User: The target is a STAS domain-containing protein from Bacilli, possibly just one domain of it. Where does this antibody Fv sit on it?

Target: MIKDTAFYTINVNSLKKEVEMEVSGTFTPEKAGAFIEEYTNKVNTINAADFTLRLDCRSLDVVTQQQIPELEKCYALYHESGFKKVVFEIHNNSIVKMQLNRLARKAGLTNVEISEV

Starting antibody: VH: DVQLQESGPSLVKPSQTLSLTCSVTGDSVGRGIWSWIRKFPGNRLEYMGYVFPFGDTYYNPSLKSRISITRDTSKNQYYLDLNSVTTEDTATYYCANLYKNYWGQGTLVTVSA VL: DIVLTQSPATLSVTPGNSVSLSCRASQSIDNYLHWYQQKSHESPRLLIKAATMLMSGIPSRFSGSGSGTDFTLSINSVETEDFGMYFCQQFRKLPYTFGGGTKLEIK

Predicted complex (target, then binder):
Amino acid sequence: MIKDTAFYTINVNSLKKEVEMEVSGTFTPEKAGAFIEEYTNKVNTINAADFTLRLDCRSLDVVTQQQIPELEKCYALYHESGFKKVVFEIHNNSIVKMQLNRLARKAGLTNVEISEV
Amino acid sequence: DVQLQESGPSLVKPSQTLSLTCSVTGDSVGRGIWSWIRKFPGNRLEYMGYVFPFGDTYYNPSLKSRISITRDTSKNQYYLDLNSVTTEDTATYYCANLYKNYWGQGTLVTVSA
Amino acid sequence: DIVLTQSPATLSVTPGNSVSLSCRASQSIDNYLHWYQQKSHESPRLLIKAATMLMSGIPSRFSGSGSGTDFTLSINSVETEDFGMYFCQQFRKLPYTFGGGTKLEIK
């Protein structure tokens, strides 16, 4: 039996003007659809241009070839949303930082910050 | 300035496939969530489904076996196919991006023998 | 599916008077409700986002209130351009659903 290891949290923090997210694990198509629904619906409760999207990516060691299509979908979704800024929080890892910036440029997402913690 | 414009036949016979095109200018169908909504006679609105980048879709379970939503990024268009139509599919069909608040003008499709 | 019930079905009003339109959900949808206006032969126009957020370019005489299951669209001092159909729409879960509408017409 293949286990669904998908994990995500999406929290709208109106006091900080942030949408705080974490996304990890392996997603089935059903679980990926649930993420898109929850993300879209929650972002529709705010004016995203006033908010920062903050993604906790500290569990990300490397972006694999298998992960690239899914990350491209996410970047497209973030670009659509029109946030003031998108922040990726990673552990100190210059390879991951380069990969995330390359994908952001490919997606046309110009308001990205990679924050190493 | 973003515009959405529906196009396709205004009359379809029962049991045939209803096929519509949404042409988008001013934004890319390669990003975001692009939907079809229809309004029946009597002003009832129904959310039909969406296409998301890379071909992911959602379809209203009421239409699941009959509906297909696809896109062509090179033409900047997305499409509705609704199979096996009946007279109860007569409606005004809208393409929309509800997230960005884009709506087409709507196109009336009549299903009649 | 989440059912949205709008009342009244038709509301006749003299311009200058104020009105309130009701939308009731079959289960809690928190504030995940939009209000649209639709005039004849036009596409829907988003007035109020997330129950209470007035959209840019919408006159301040429009306001929204409520959460959970009971929602109200208020129009203070109705103007002639306000006549038409009004729909609520929930976006709490797919499939998104719409209310049956309220027709606002001149008395």
């Amino acid at each position: 039996m293949i286990k669904d290891t998908a994990f995500y949290t999406i929290n709208v923090n109106s006091l900080k003007k942030e949408v705080e997210m974490e996304v990890s694990g392996t997603f089935t198509p059903e679980k990926a659809g649930a993420f898109i629904e929850e993300y879209t619906n929650k972002v529709n409760t705010i004016n995203a241009a006033d908010f920062t999207l903050r993604l906790d990516c500290r569990s990300l060691d490397v972006v694999t070839q298998q992960q690239i299509p899914e990350l491209e979908k996410c970047y497209a979704l973030y670009h659509e949303s029109g946030f003031k800024k998108v922040v990726f929080e990673i552990h100190n890892n210059s390879i991951v930082k380069m990969q995330l910036n390359r994908l952001a440029r490919k997606a046309g997402l110009t308001n990205v910050e990679i924050s190493e913690v | 300035d973003v515009q959405l414009q529906e196009s396709g036949p205004s009359l379809v016979k029962p049991s045939q496939t209803l096929s519509l095109t949404c042409s988008v200018t001013g934004d890319s169908v390669g990003r975001g969530i692009w939907s079809w909504i229809r309004k029946f006679p009597g002003n009832r609105l129904e959310y039909m489904g969406y296409v998301f980048p890379f071909g992911d879709t959602y379809y209203n379970p009421s239409l699941k076996s009959r509906i297909s939503i696809t896109r062509d990024t090179s033409k900047n268009q997305y499409y509705l196919d609704l199979n096996s139509v009946t007279t109860e599919d007569t409606a005004t069909y809208y393409c929309a991006n509800l997230y960005k608040n884009y709506w087409g003008q709507g196109t009336l499709v009549t299903v009649s023998a | 599916d989440i059912v949205l019930t709008q009342s009244p079905a038709t509301l006749s009003v003299t311009p200058g008077n104020s009105v309130s339109l009701s939308c009731r959900a079959s289960q809690s949808i928190d504030n995940y409700l939009h209000w649209y206006q639709q005039k004849s032969h036009e596409s829907p126009r988003l007035l109020i986002k997330a129950a209470t957020m007035l959209m840019s370019g919408i006159p301040s005489r429009f306001s929204g209130s409520g959460s959970g299951t009971d929602f109200t669209l208020s129009i203070n001092s109705v103007e002639t351009e306000d006549f038409g159909m009004y729909f609520c729409q929930q976006f709490r879960k797919l499939p998104y659903t719409f209310g049956g509408g309220t027709k606002l017409e001149i008395k």

Advisor: It covers a mostly helical surface, around target residues I36 to I46 and E72 to E80. Numbering is sequential along each chain. The structures, and each change's effect on binding, are computed rather than measured.

User: What does light-chain L to V at position 94 do?

Advisor: Predicted binding is weaker, so the starting design remains the incumbent, the best so far. Valine keeps leucine's packing and backbone hydrogen bond with target E37, but light-chain Y96 stops packing against target N41. Branching nearer the backbone may shift the loop.

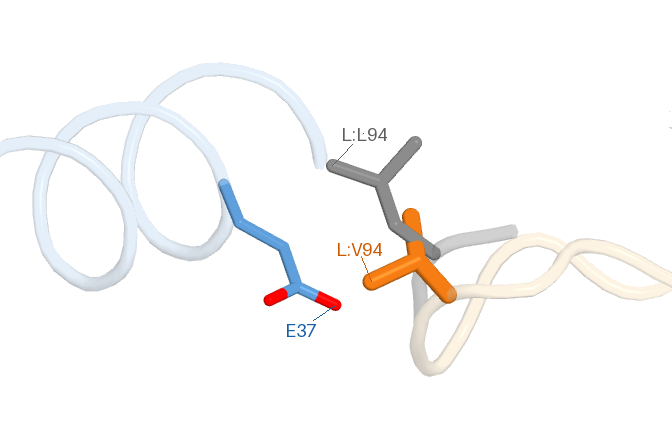
Light-chain L to V at position 94 beside target E37, with the old side chain gray, the new orange and target residues blue. Only one of the repeated predictions is pictured each time, with dashes for its possible hydrogen bonds; only those that persist from model to model count as bonds in the text.

User: How about light-chain F to Y at position 91 with Y to R at 96?

Advisor: That variant falls far behind in the prediction and is dropped. Both original residues hydrogen-bond to target N41, light-chain F91 through its backbone, while its ring lies against target N41, N44 and T45. The variant cannot be placed reliably, so its contacts are unknown.

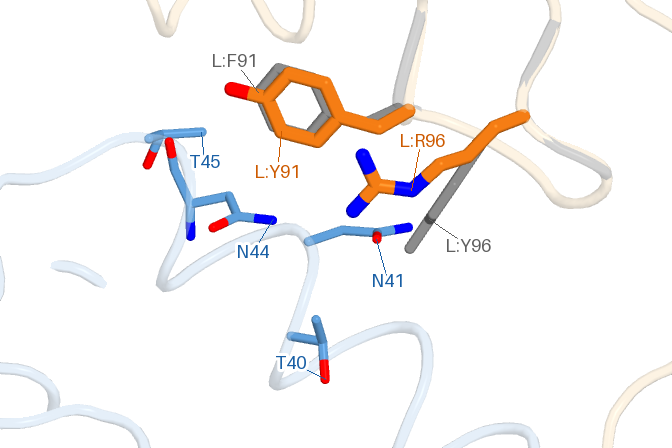
Light-chain Y91 and R96 laid onto the earlier pose, near target N41, N44 and T45.

User: And heavy-chain I to V at position 33, D to N at 56 and Y to W at 99, plus light-chain Y to A at 32?

Advisor: Predicted binding is much weaker; the incumbent stays. The changes remove the charge pairing with target K73 and resize side chains touching target T40, N41, N44 and T45. Without a dependable structure, no single cause emerges.

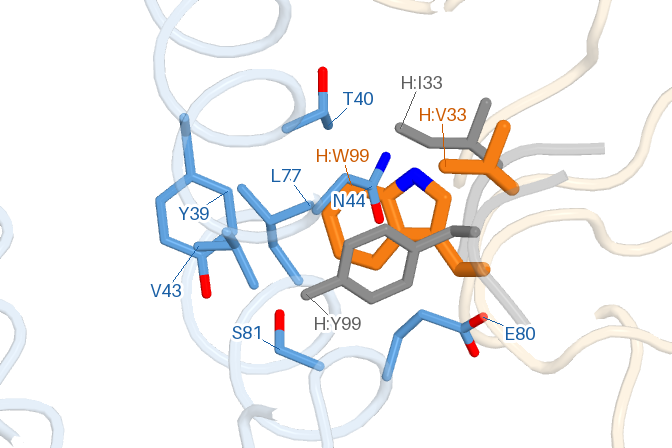
The changes to heavy-chain W99 and V33, with target T40, N44 and E80.

User: What about heavy-chain G to Q at position 32, F to L at 54 and Y to F at 99, with light-chain Y to A at 96?

Advisor: These are predicted to diminish binding greatly and are discarded. They remove the heavy-chain ring against target E72 and K73 and the light-chain side chain bonding to target N41. Either might matter, but the new arrangement is uncertain.

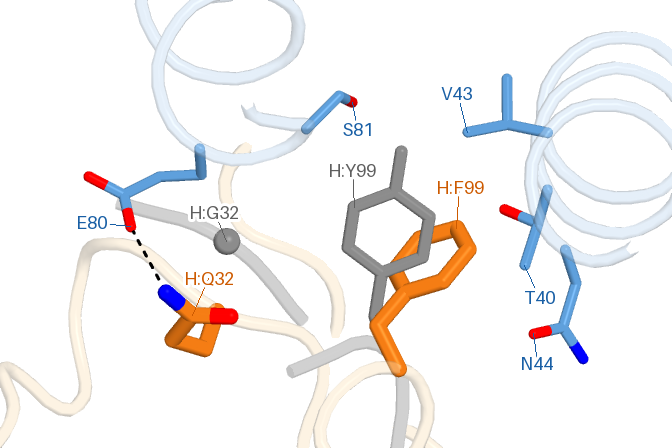
The changes to heavy-chain F99 and Q32, with target T40, N44 and E80.

User: And heavy-chain Y to F at position 99 alone?

Advisor: The modelled interface improves, making this the incumbent. Tyrosine touches target T40 and N44; phenylalanine also reaches V43, E80 and S81. Shedding the hydroxyl probably lets the ring settle between the helices, which suggests the previous loss involves the accompanying changes.

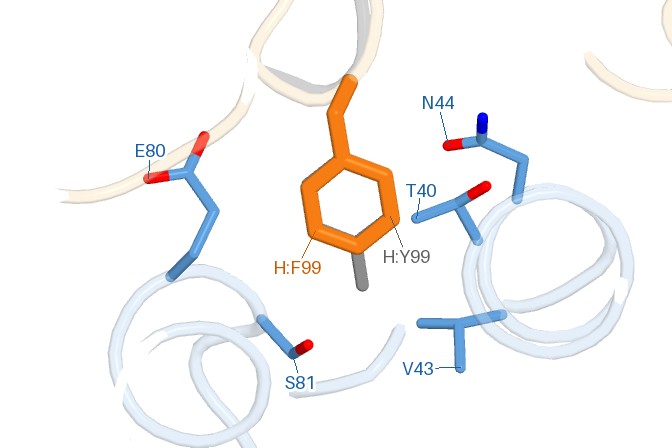
Heavy-chain Y to F at position 99, among target T40, V43, N44, E80 and S81.

User: What happens with heavy-chain R to M at position 31 and light-chain Y to F at 96?

Advisor: The modelled interface deteriorates sharply, so neither is kept. Methionine rests against target A76 and H79 but lacks arginine's hydrogen bond to H79. Light-chain F96 loses both bonding and packing with target N41. This hydroxyl may be valuable, though its effect isn't isolated.

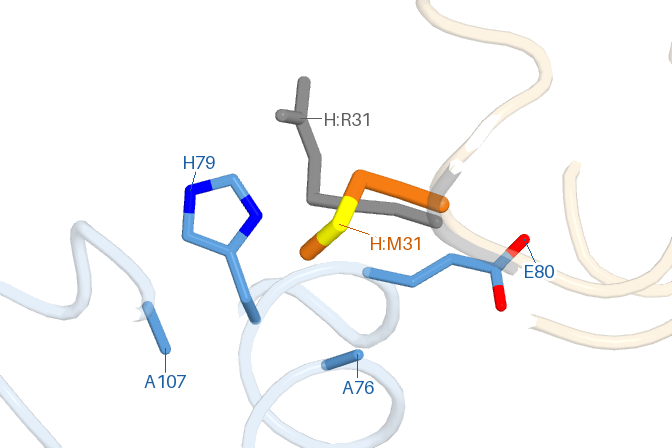
Heavy-chain R to M at position 31, near target A76, H79 and E80.

User: Heavy-chain Y to K at position 50, with light-chain F to L at 91?

Advisor: The pair comes out far behind the incumbent in the prediction, with no trustworthy placement. Lysine adds charge where tyrosine grazes target I36, and leucine replaces the flat ring against target N41, N44 and T45. Either could spoil the fit.

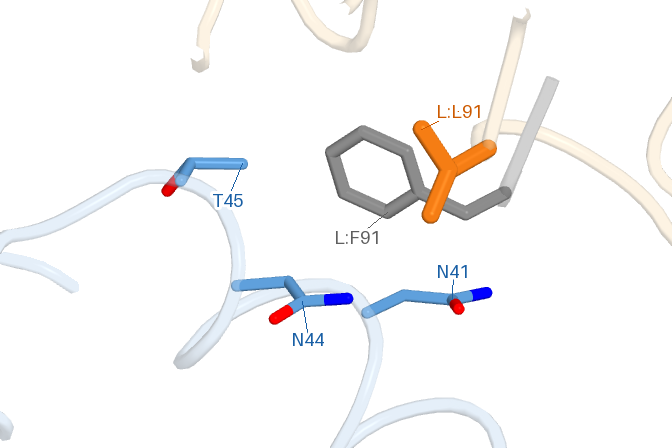
Light-chain F to L at position 91, beside target N41, N44 and T45.

User: What does heavy-chain F to A at position 52 do?

Advisor: Predicted binding is about the same, and the incumbent stays. The ring contacts target I36, K73 and L77, whereas alanine only brushes I36. Heavy-chain I33 may compensate, gaining packing with target L77 and a backbone hydrogen bond to E80.

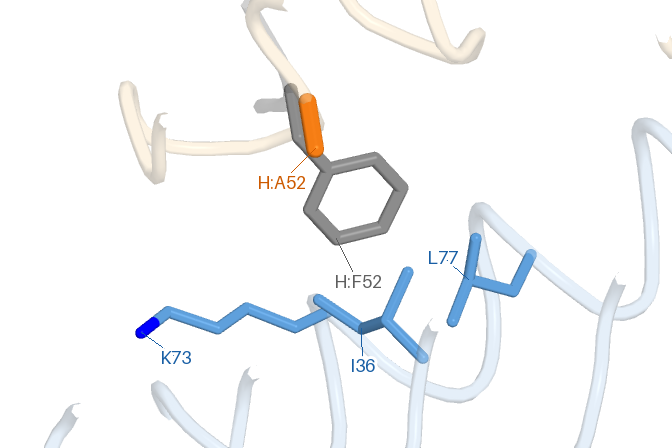
Heavy-chain F to A at position 52, with target I36, K73 and L77.

User: Take heavy-chain D to Y at position 56, with light-chain N to L at 31, K to S at 49 and F to N at 91.

Advisor: Predicted binding is far weaker, and the set is dropped. It replaces the aspartate pairing with target K73, the lysine bonding to target I46's backbone and the ring over target N44. The model is too uncertain to show new contacts.

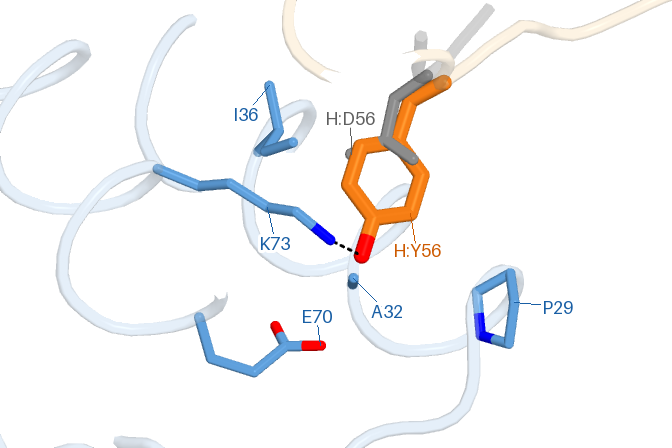
Heavy-chain D to Y at position 56, near target I36, E70 and K73.

User: And light-chain A to F at position 50?

Advisor: This alone is predicted to diminish binding severely, so alanine stays. Its methyl group already sits against target T45. A ring probably has no room, although there is no reliable structure to confirm that.

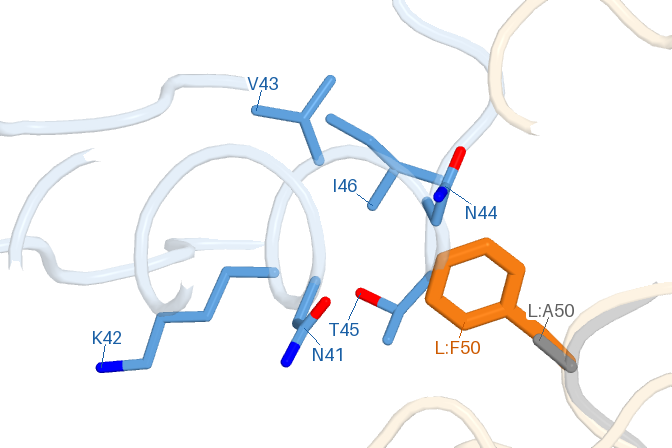
Light-chain A to F at position 50, laid onto the earlier pose near target N44, T45 and I46.

User: How about heavy-chain I to Q at position 33, F to L at 52 and F to S at 54, plus light-chain Y to L at 32?

Advisor: It lands far behind in the prediction, leaving the incumbent in place. The original residues touch both target helices, including I36, T40, T45 and K73. Losing three rings plausibly strips too much packing, but the new contacts are unresolved.

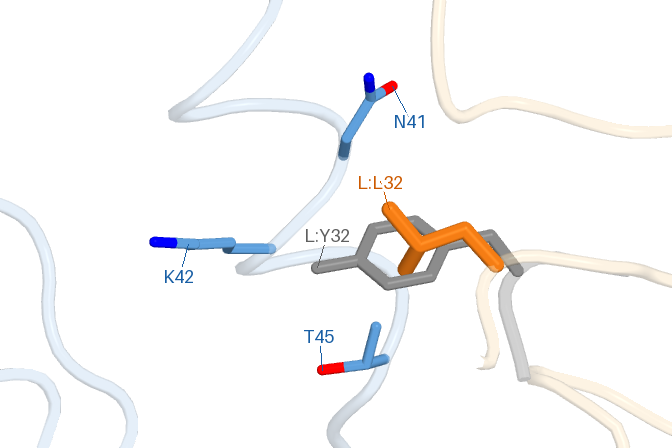
Light-chain Y to L at position 32, beside target N41, K42 and T45.

User: What about heavy-chain G to I at position 32 and P to F at 53?

Advisor: Predicted binding is stronger, and both enter the incumbent. Glycine and proline hardly reach the target; isoleucine now meets its E80, and phenylalanine its A76 and L77. Filling that space apparently outweighs losses that include heavy-chain D56's salt bridge to target K73.

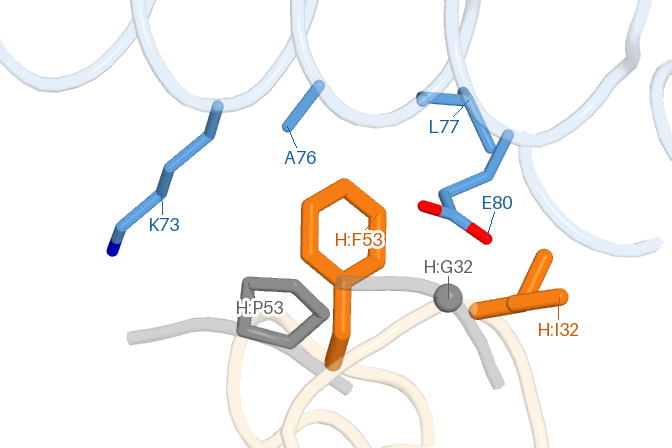
The changes to heavy-chain F53 and I32, with target K73, A76, L77 and E80.

User: Heavy-chain R to K at position 31, with light-chain Y to A at 96?

Advisor: The modelled interface deteriorates greatly, so both are rejected. Lysine preserves arginine's packing and salt bridge, now with target E80, while alanine loses hold of target N41. That points to the missing tyrosine as the likelier cause.

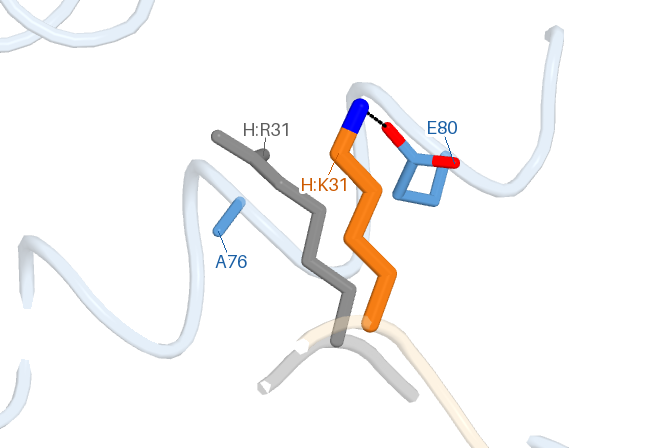
Heavy-chain R to K at position 31, near target A76 and E80.

User: And light-chain F to W at position 91?

Advisor: Predicted binding is much weaker; phenylalanine stays. The variant finds no convincing placement, suggesting that the space against target N41, N44 and T45 cannot take the larger ring system.

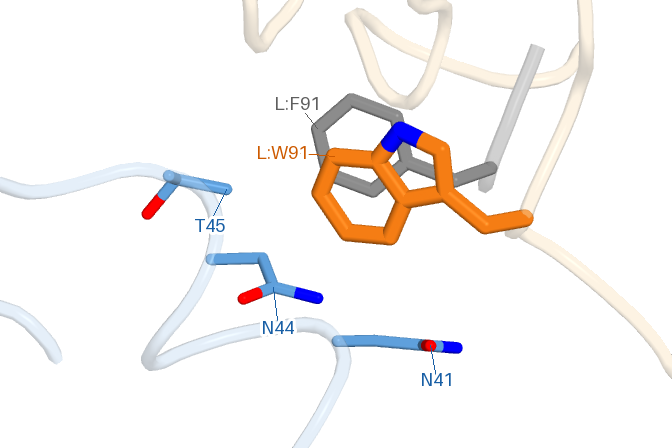
Light-chain F to W at position 91, with target N41, N44 and T45.

User: What about heavy-chain L to T at position 98 and K to V at 100?

Advisor: The prediction is roughly level, so neither is adopted. Threonine, like leucine, only skims target N44. Valine gives up the salt bridge to target E80, perhaps offset by heavy-chain I32 gaining a backbone hydrogen bond there and packing against target A76 and L77.

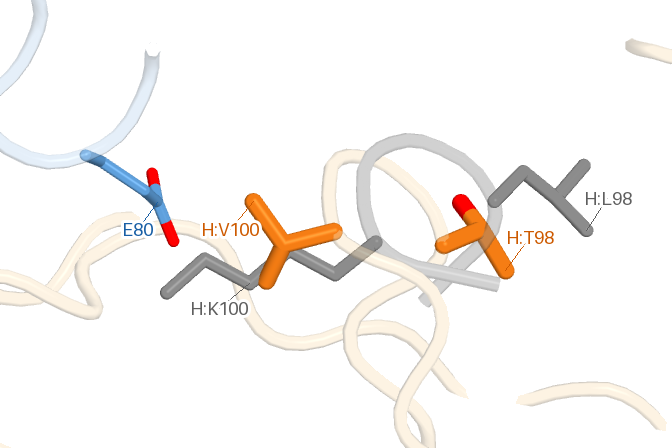
The changes to heavy-chain V100 and T98, with target E80.

User: Heavy-chain I to T at position 33?

Advisor: It comes out behind in the prediction and is dropped. Isoleucine lightly touches target I36, and threonine makes no lasting contact. So small a difference doesn't readily explain the loss.

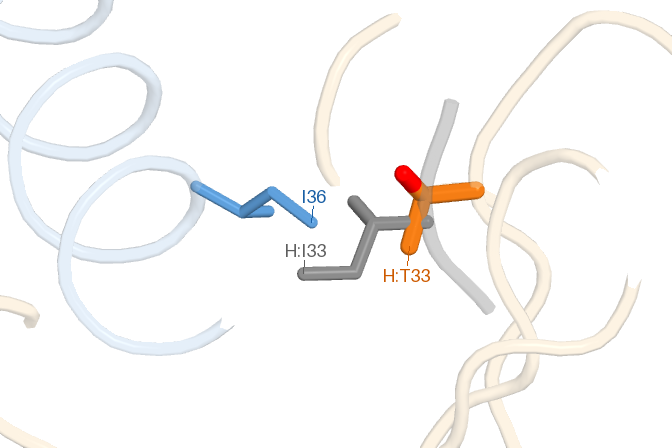
Heavy-chain I to T at position 33, near target I36.

User: Consider heavy-chain F to A at position 52 and D to V at 56, with light-chain M to L at 53 and L to Y at 94.

Advisor: Together they are predicted to boost binding and become the incumbent. Heavy-chain A52 gives up target L77 but, like V56, keeps contact with target I36, which heavy-chain F53 now joins. Valine plausibly suits this nonpolar patch better than an aspartate without its salt bridge.

Light-chain L53 retains target I46 but loses N47. Light-chain Y94 lies against target E37 without the old backbone hydrogen bond, while heavy-chain Y50 gains a hydrogen bond to that glutamate. No one change can take the credit.

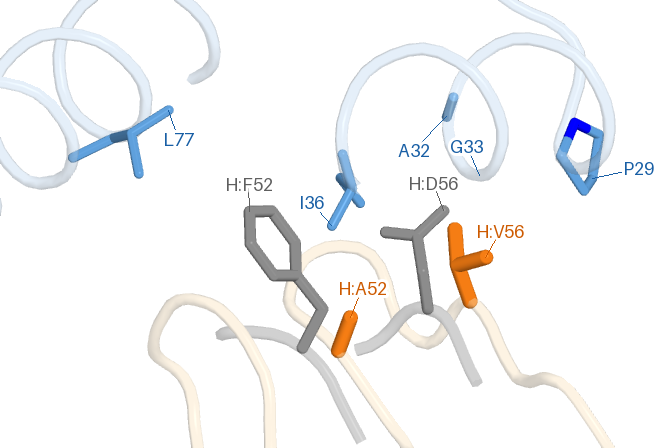
The changes to heavy-chain V56 and A52, with target A32, G33, I36 and L77.

User: And heavy-chain I to T at position 32, with light-chain N to Y at 31, Y to N at 94 and Y to L at 96?

Advisor: Predicted binding is weaker, so the incumbent stands. Threonine still touches target E80 but loses isoleucine's backbone bond there and its packing against target T40 and L77. Light-chain L96 lets go of target N41. Light-chain Y31 gains packing with target T45, and light-chain N94 trades packing for a hydrogen bond to target E37, apparently without making up the difference.

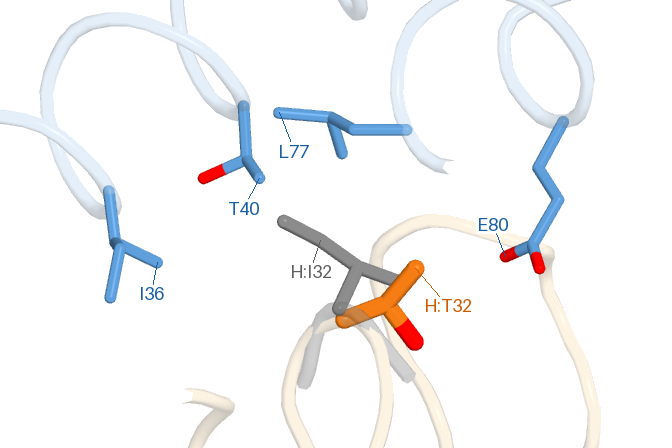
Heavy-chain I to T at position 32, among target I36, T40, L77 and E80.

User: Which design is best overall?

Advisor: The incumbent, far ahead of the start in the prediction. It carries heavy-chain I32, A52, F53, V56 and F99, with light-chain L53 and Y94.

Final antibody: VH: DVQLQESGPSLVKPSQTLSLTCSVTGDSVGRIIWSWIRKFPGNRLEYMGYVAFFGVTYYNPSLKSRISITRDTSKNQYYLDLNSVTTEDTATYYCANLFKNYWGQGTLVTVSA VL: DIVLTQSPATLSVTPGNSVSLSCRASQSIDNYLHWYQQKSHESPRLLIKAATLLMSGIPSRFSGSGSGTDFTLSINSVETEDFGMYFCQQFRKYPYTFGGGTKLEIK

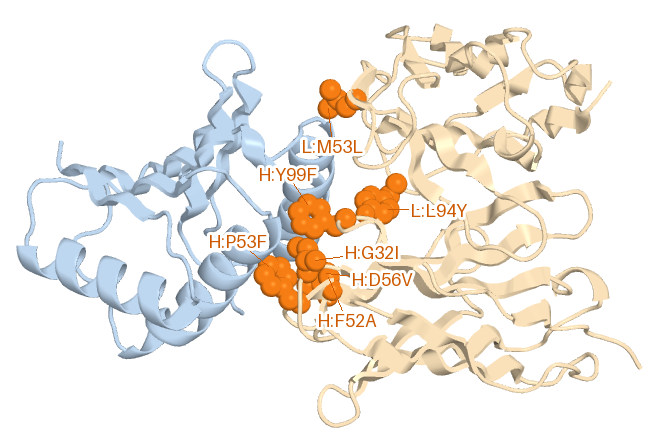
The final complex, target pale blue and binder pale orange, with side chains that differ from the start as orange spheres.

User: What does this target want from a binder?

Advisor: The predictions favor nonpolar heavy-chain packing across its helices: I32 and F99 around target T40, and F53 and V56 around target I36, with rings at heavy-chain 53 and 54 against target K73. Heavy-chain 52 can be small, and the salt bridges from heavy-chain 56 and 100 appear replaceable when other contacts grow.

On the light chain, they favor F91 against target N41, N44 and T45, Y96 hydrogen-bonded to target N41, and a small residue at 50 beside target T45. They argue against bulky rings at light-chain 50, replacing light-chain F91 or Y96, valine at light-chain 94 and threonine at heavy-chain 33.